# Side-chain swaps in a minibinder for a Buchnera kinase

The target is nucleoside monophosphate kinase from Buchnera aphidicola.

Target sequence: MKIILLGPPGSGKGTQANFIKNLFKIPIISASKLLKKKSKNESILEKKIQTYIKSGKLVPDEIITKMILKKIKNNVTNGFILDGFPRTIKQADSIESANIEINYILEFVISEENILKRITGRRIHLASGRTYHKIFSPPIQYGKDDITQELLSKREDDNETVTKKRIKEYEKYKLSILNFFKKNKKIKLVKINANNKINKISNFIKKVFIK

Starting minibinder: DDDDDDDDDDAYKRFLKKFFKKQFRKKFKEYGLPKDILEDFLKMIDKFSKKLNSEELIAAGKFMLDFIKLLFIYGPD

Structure prediction before any mutation:
């Protein structure tokens, strides 16, 4: 089972990725997690920059492509979920050129209004990573973690300005990626109404995979 | 060697280092990126300013700015 997830920030894509991971016992290959891990490993990133200076052969976009393709090849037999890749035609072509057969592309469709609602109300308990929403999944006591009673925080990237820029970046690439893969009739393209509640979305996804 | 060209290149590298540090701070704030990663980038450009000539330092700084944009584009949901 080889799945690509497409969706803007705040679409609930990550929640459903975990649902699918547990349903089929396949790994999530996340571009954001791989880049964050790479950025925290100073010595590895430093060596990549030095290689770029010396040869000019590897630009930053190619770093993510190589990292993702390596993870894909290590998981071809079991399957995987791609989150946040591809985002360019060149990246999409790299999957096809590696003879990786994608089975499903799930497009999470949600209004900008609902995205902004979700991210402005989102709160996190930093120490545990537990997440809450002021409206959709509130804590028992306002502003406090249910288990520790410690204060909840807003994520640094959960501001309206940053989120609008990320939505704009997503809209730049979404259609070109979908059009690239539409040419392959073996790939099932599925639109998911992500304006729905989490459980309703999960039930719809389950029906897509279980005929 | 004690060539005047070395002194001019060092002055320009100090300018480039300060320029890129300012740009890194600006972009991290604009993109809402984690401060611990910013500190690593500031250390990296300091290290590169000591190892690289001005042309190489410009290339490194531009690469790092592009990588910062990737951190934003591929940021978590």
């Amino acid at each position: 089972m080889k799945i690509i997830l497409l969706g803007p920030p705040g679409s609930g894509k990550g929640t459903q990725a975990n649902f699918i991971k547990n349903l089929f016992k396949i790994p999530i290959i996340s571009a954001s997690k791989l880049l964050k891990k790479k950025s925290k490993n100073e010595s590895i990133l430093e060596k990549k920059i030095q290689t770029y200076i010396k040869s000019g052969k590897l630009v930053p976009d190619e770093i993510i492509t190589k990292m993702i393709l390596k993870k894909i090849k290590n998981n071809v037999t079991n399957g995987f979920i791609l989150d946040g890749f591809p985002r360019t035609i060149k990246q999409a072509d790299s999957i096809e050129s590696a003879n990786i057969e994608i089975n499903y592309i799930l497009e999470f469709v949600i209004s900008e209004e609902n995205i902004l609602k979700r991210i402005t109300g989102r709160r996190i308990h930093l120490a545990s990573g537990r997440t809450y929403h002021k409206i959709f999944s509130p804590p028992i006591q306002y502003g406090k973690d249910d288990i520790t009673q410690e204060l909840l925080s807003k994520r640094e990237d959960d501001n309206e300005t940053v989120t609008k820029k990320r939505i704009k970046e997503y809209e730049k690439y979404k259609l070109s990626i979908l059009n690239f893969f539409k040419k392959n009739k073996k790939i099932k393209l599925v639109k998911i109404n992500a304006n729905n509640k989490i459980n309703k979305i999960s039930n719809f996804i389950k029906k897509v995979f279980i005929k | 060697d004690d060539d005047d060209d070395d002194d001019d290149d060092d002055a320009y590298k100090r300018f480039l280092k300060k320029f890129f540090k300012k740009q890194f701070r600006k972009k991290f704030k604009e993109y809402g990126l984690p401060k611990d990663i910013l500190e690593d980038f500031l250390k990296m450009i300091d290290k590169f300013s000591k190892k690289l000539n001005s042309e190489e330092l410009i290339a490194a700084g531009k690469f790092m700015l592009d990588f910062i944009k990737l951190l934003f584009i591929y940021g978590p949901d």

All structures are computed models, and every statement about binding is a prediction drawn from them, not a measurement.

## Design 1: F67I+L70Y+D77W

F67I+L70Y+D77W is expected to give a weaker binder than the starting design, which remains the running best. In the starting model, binder F67 lies against target L35, K38, S39 and L45, and binder L70 against target P60 and D61. Binder D77 forms a salt bridge with target K13, which tryptophan cannot do. The variant has no reliable pose, and the loss cannot be assigned to any one swap.

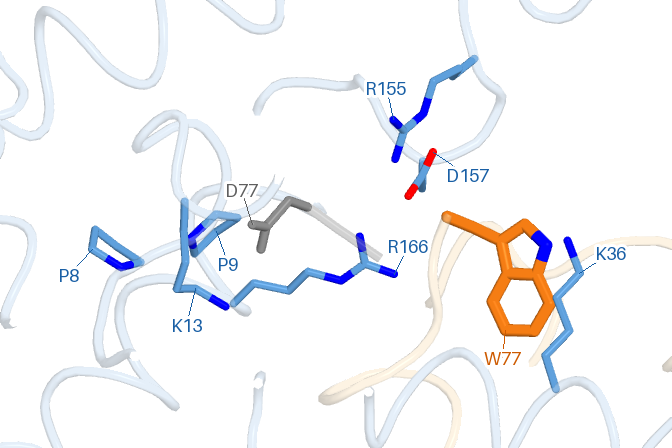
D77W, with the variant laid onto the earlier pose near target K13, R155 and R166; the old side chain is gray, the new one orange and the target's residues blue. Only one of the repeated predictions is pictured each time, with dashes for its possible hydrogen bonds; some don't hold up in repeat predictions, and the text doesn't count them.

## Design 2: I73Y

With I73Y, predicted binding is about the same, and the swap is not kept. Binder I73, in helix 3, hydrogen-bonds to target R87 through its backbone. Tyrosine preserves that bond and adds packing against the arginine, while binder K35 gains contact with target E156. These additions bring no clear benefit.

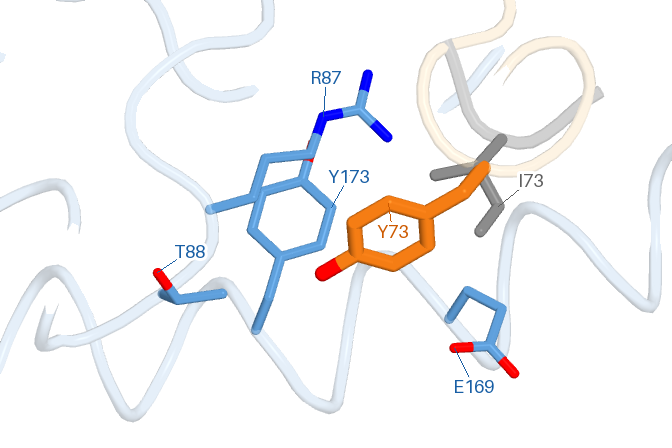
I73Y beside target R87, T88, E169 and Y173.

## Design 3: G32I+M44H+F48T

A weaker binder is expected from G32I+M44H+F48T, so the running best stands. Binder loop residue G32 originally grazes target E156, D157 and V162. In helix 2, binder M44 rests on target E42, L45 and E46, and binder F48 on target E46 and I49. The variant cannot be placed with confidence. More polar side chains may cover this surface poorly, or isoleucine may strain the loop.

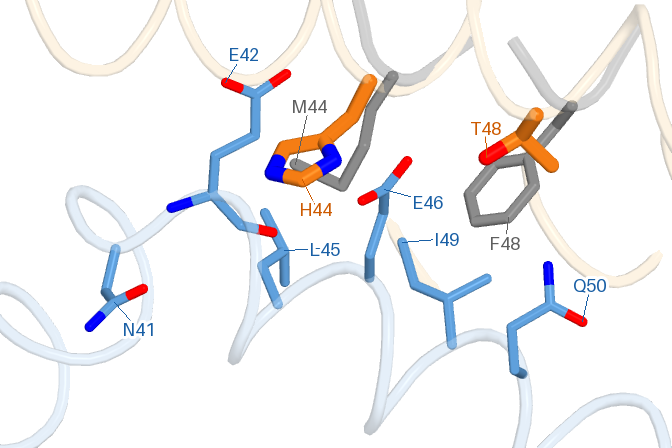
M44H and F48T near target E42, L45, E46 and I49.

## Design 4: P34N

P34N is expected to be a stronger binder and becomes the running best. Both proline and asparagine make only glancing contact with target E156, so the contacts do not explain the gain. Removing the proline ring may let the binder loop before helix 2 settle more favorably.

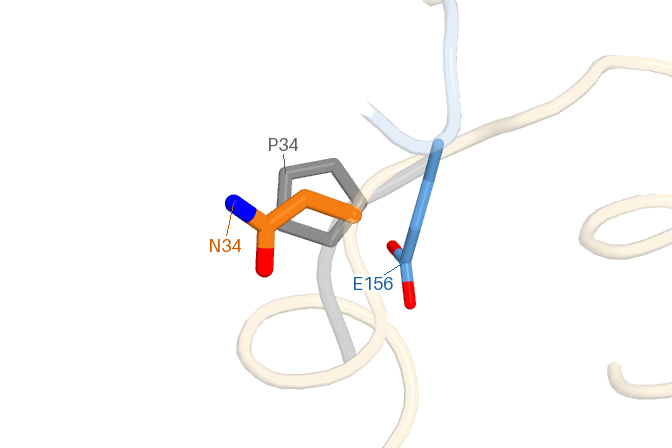
P34N next to target E156.

## Design 5: I73Y

Added on top of N34, I73Y is expected to make a weaker binder and is set aside. Binder I73 here already packs against target R87 as well as bonding to it through the backbone. Tyrosine extends the contact to target E169, but binder F63 loses target V59 and binder F67 loses target P60. The ring may shift helix 3 slightly, at a cost not apparent in design 2.

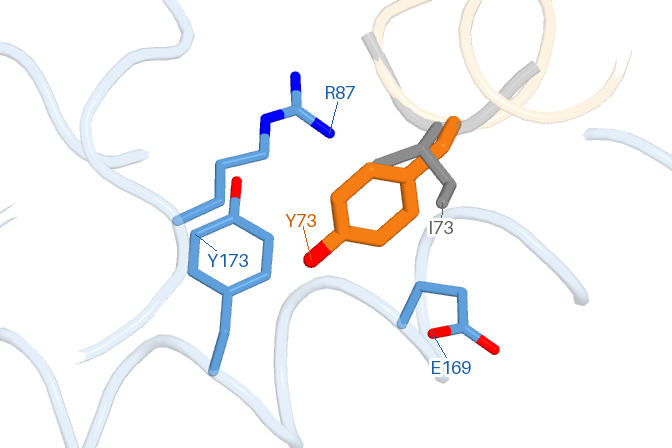
I73Y among target R87, E169 and Y173.

## Design 6: N34L+K35W+L71M

The combination N34L+K35W+L71M is expected to be a far weaker binder and is discarded. In the running best, binder N34 skims target E156, binder K35 has no persistent partner, and binder L71 packs against target L35. No dependable pose emerges after the swaps. Either new hydrophobic bulk at the start of helix 2 or poorer packing at binder position 71 could be responsible.

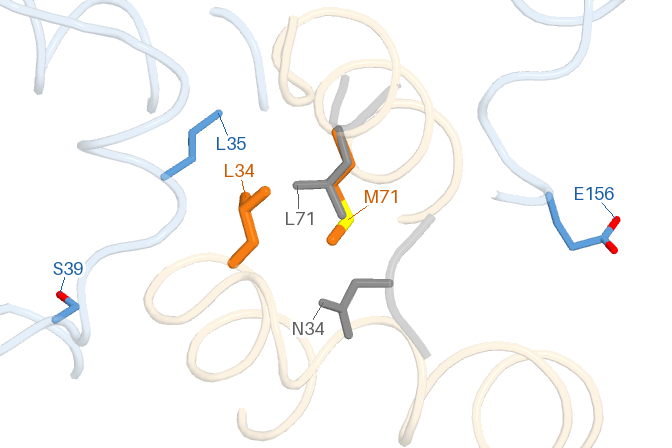
L71M and N34L with target L35, S39 and E156.

## Design 7: F63Y

F63Y leaves predicted binding essentially unchanged and is not carried forward. Binder F63, in helix 3, sits in a largely nonpolar patch of target I49, Y52, V59, P60 and I63. Tyrosine keeps most of this packing and hydrogen-bonds to the backbone of target L58, but loses target I63. The polar gain and nonpolar loss may offset each other.

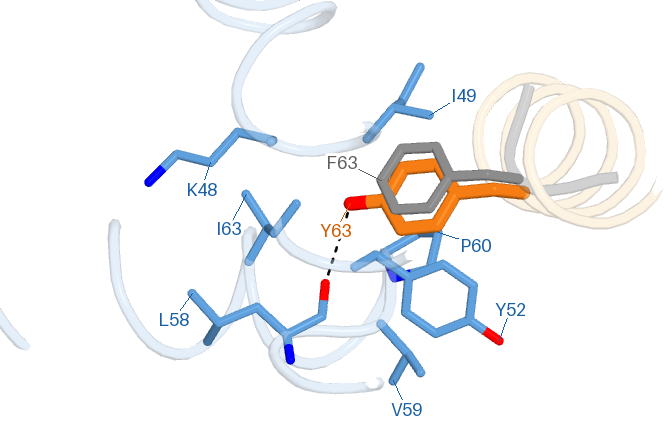
F63Y amid target I49, Y52, L58, V59, P60 and I63.

## Design 8: A59V

The A59V design is expected to bind about as well as the running best, which is retained. Binder A59, in helix 3, scarcely reaches target Y52 and I53, whereas valine packs against both. Valine's lower preference for helices might cancel the benefit of that closer fit.

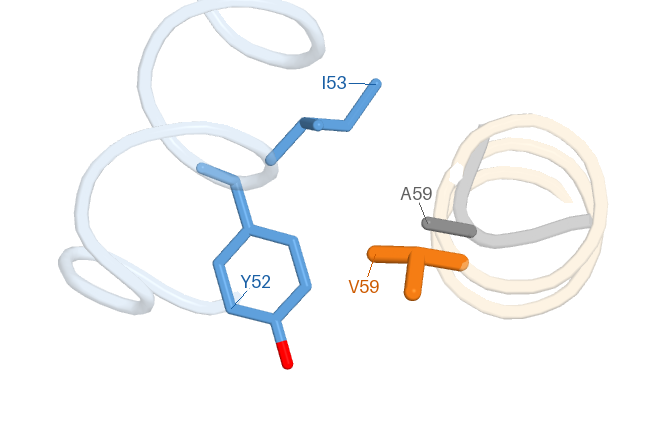
A59V facing target Y52 and I53.

## Design 9: M44Y+L52V+F72N

For M44Y+L52V+F72N the expectation is a far weaker binder, and none of the swaps is kept. Beforehand, binder M44 covers target E42, L45 and E46, and binder loop residue L52 meets target I53. Binder F72 lies along target K165 and R166, with a backbone hydrogen bond to the arginine. The variant's placement is uncertain. Tyrosine may crowd its site, while valine and asparagine offer less nonpolar surface, but these effects are not separated.

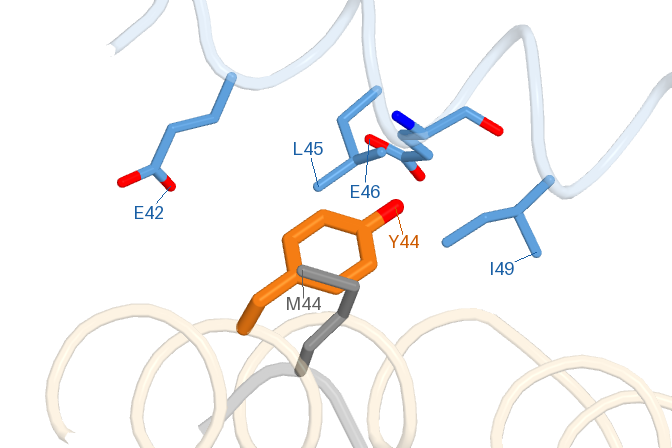
M44Y near target E42, L45, E46 and I49.

## Design 10: F41L+F63Y+D77P

No appreciable change in binding is predicted for F41L+F63Y+D77P, so the running best holds. Shortening binder F41 to leucine loosens its contact with target L45. Tyrosine at binder position 63 stays in its patch, picking up target K48 and losing target I63. The binder's terminal D77, only loosely near target K13, D83 and R122, gives way to a proline that brushes target S32 and R155. Binder N34 also gains a backbone hydrogen bond to target E156, so small gains and losses may balance.

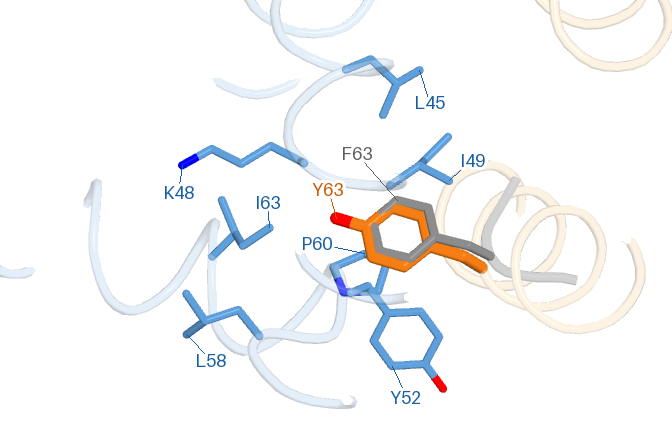
F63Y with target K48, I49, Y52, P60 and I63.

## Design 11: D40L

D40L is expected to yield a stronger binder and joins N34 in the running best. Binder D40, in helix 2, makes only marginal contact with target S39 and E42, and in the starting model its negative charge lies close to that of the glutamate. Leucine packs against target K40 and E42, probably replacing some repulsion with contact along the carbon portions of these side chains. Binder A59 also gains packing on target Y52, and binder L71 on target S39.

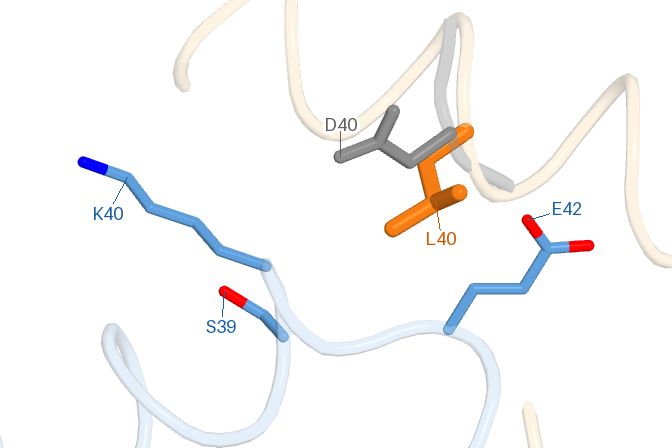
D40L beside target S39, K40 and E42.

## Design 12: M64F+F67L+P76G

With M64F+F67L+P76G, the design is expected to be a stronger binder, and all three swaps enter the running best. Phenylalanine at binder position 64 packs on target I49, as methionine does. Leucine at binder position 67 keeps target L35 and P60 but gives up target K38, S39 and L45. Glycine at binder position 76 loses the backbone hydrogen bond to target R166 and lies loosely near it and target P9, G10, R155 and D157.

Elsewhere, binder I37 gains target K40 and binder L71 gains target K36. Binder Y74 forms a backbone hydrogen bond to target S32 while leaving target G84. Redistributed bulk in helix 3 and a more flexible tail may seat the binder better, though this design alone cannot apportion the credit.

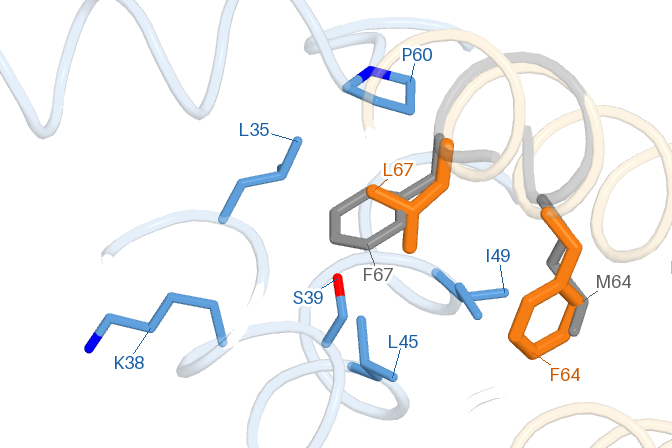
F67L and M64F near target L35, L45, I49 and P60.

## Design 13: F64M

The reversion F64M is expected to be a far weaker binder, so F64 stays. Both side chains contact target I49, but with methionine, binder I37 and L40 lose target K40, and binder G32 loses its backbone hydrogen bond to target D157. New packing by binder M44 on target I49, and by binder F48 and A60 on target I53, does not compensate. This single swap shows that F64 matters alongside L67 and G76, perhaps because its rigid ring holds the helices in position.

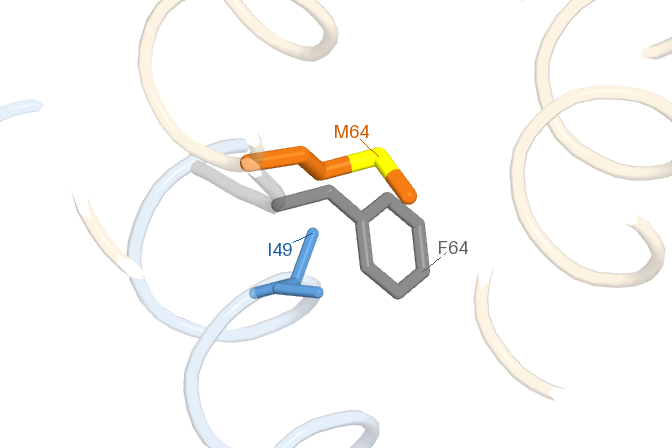
F64M against target I49.

## Design 14: L33F

L33F is expected to produce a weaker binder and is dropped. Binder loop residue L33 lightly touches target E156 and R166, while phenylalanine grazes only the glutamate. Such faint contacts explain little, although the larger ring may disturb the loop.

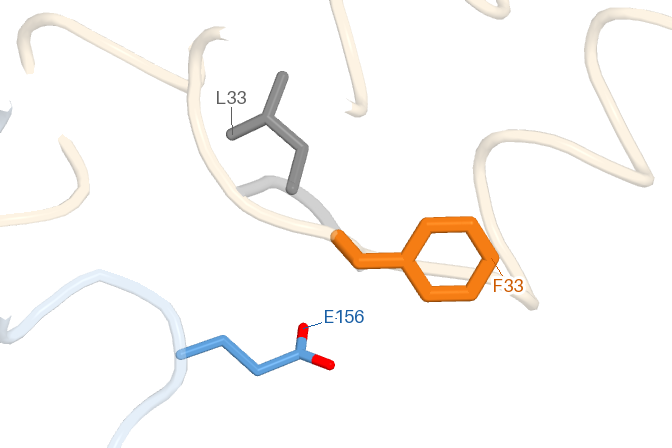
L33F near target E156, with the old binder laid onto the new pose.

## Design 15: F48R

A far weaker binder is expected with F48R, leaving the running best unchanged. Binder F48 packs against target E46 and I49, and the arginine variant yields no trustworthy pose. Although arginine could in principle pair with the glutamate, the result suggests that nonpolar cover matters more here, consistent with design 3.

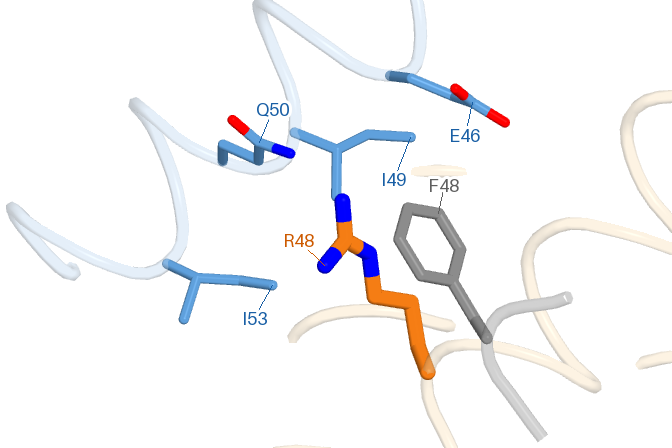
F48R near target E46, I49, Q50 and I53.

## What this target wants from a binder

The best design overall is design 12, carrying P34N+D40L+M64F+F67L+P76G. It is expected to be a far stronger binder than the starting design, and its interface is modelled with confidence.

Final minibinder: DDDDDDDDDDAYKRFLKKFFKKQFRKKFKEYGLNKDILELFLKMIDKFSKKLNSEELIAAGKFFLDLIKLLFIYGGD

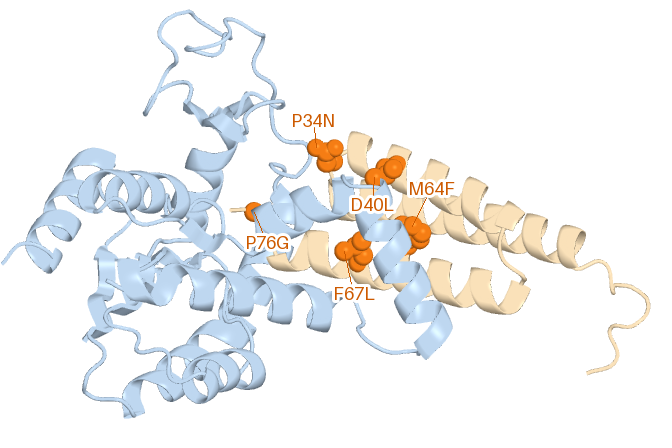
The whole final complex, with the target pale blue, the binder pale orange and the side chains that differ from the start as orange spheres.

The predictions favor a broad hydrophobic face on binder helices 2 and 3. Binder F41, M44, F48 and F64 cover target L45 and I49, with the clearest evidence for phenylalanine at positions 48 and 64. Binder F63, where tyrosine is tolerated, occupies the patch around target Y52 and P60. Binder L67, L70 and L71 span target L35 and P60, and leucine is preferred to aspartate at binder position 40, beside target K40 and E42.

Polar contacts border this face in the final model, though they were not tested individually. Binder K43, K47 and K51 pair with the acidic patch of target E42 and E46, binder E30 pairs with target K165, and binder Y74 hydrogen-bonds to target S32 and Q91. In the binder's loops, the predictions favor asparagine over proline at 34, and glycine at 76 as part of a combined change.

The models argue against arginine at binder position 48, methionine at 64 alongside L67 and G76, and an acidic side chain at 40. Extra bulk at binder positions 33, 59 and 73 brings no predicted gain, even where it adds contacts.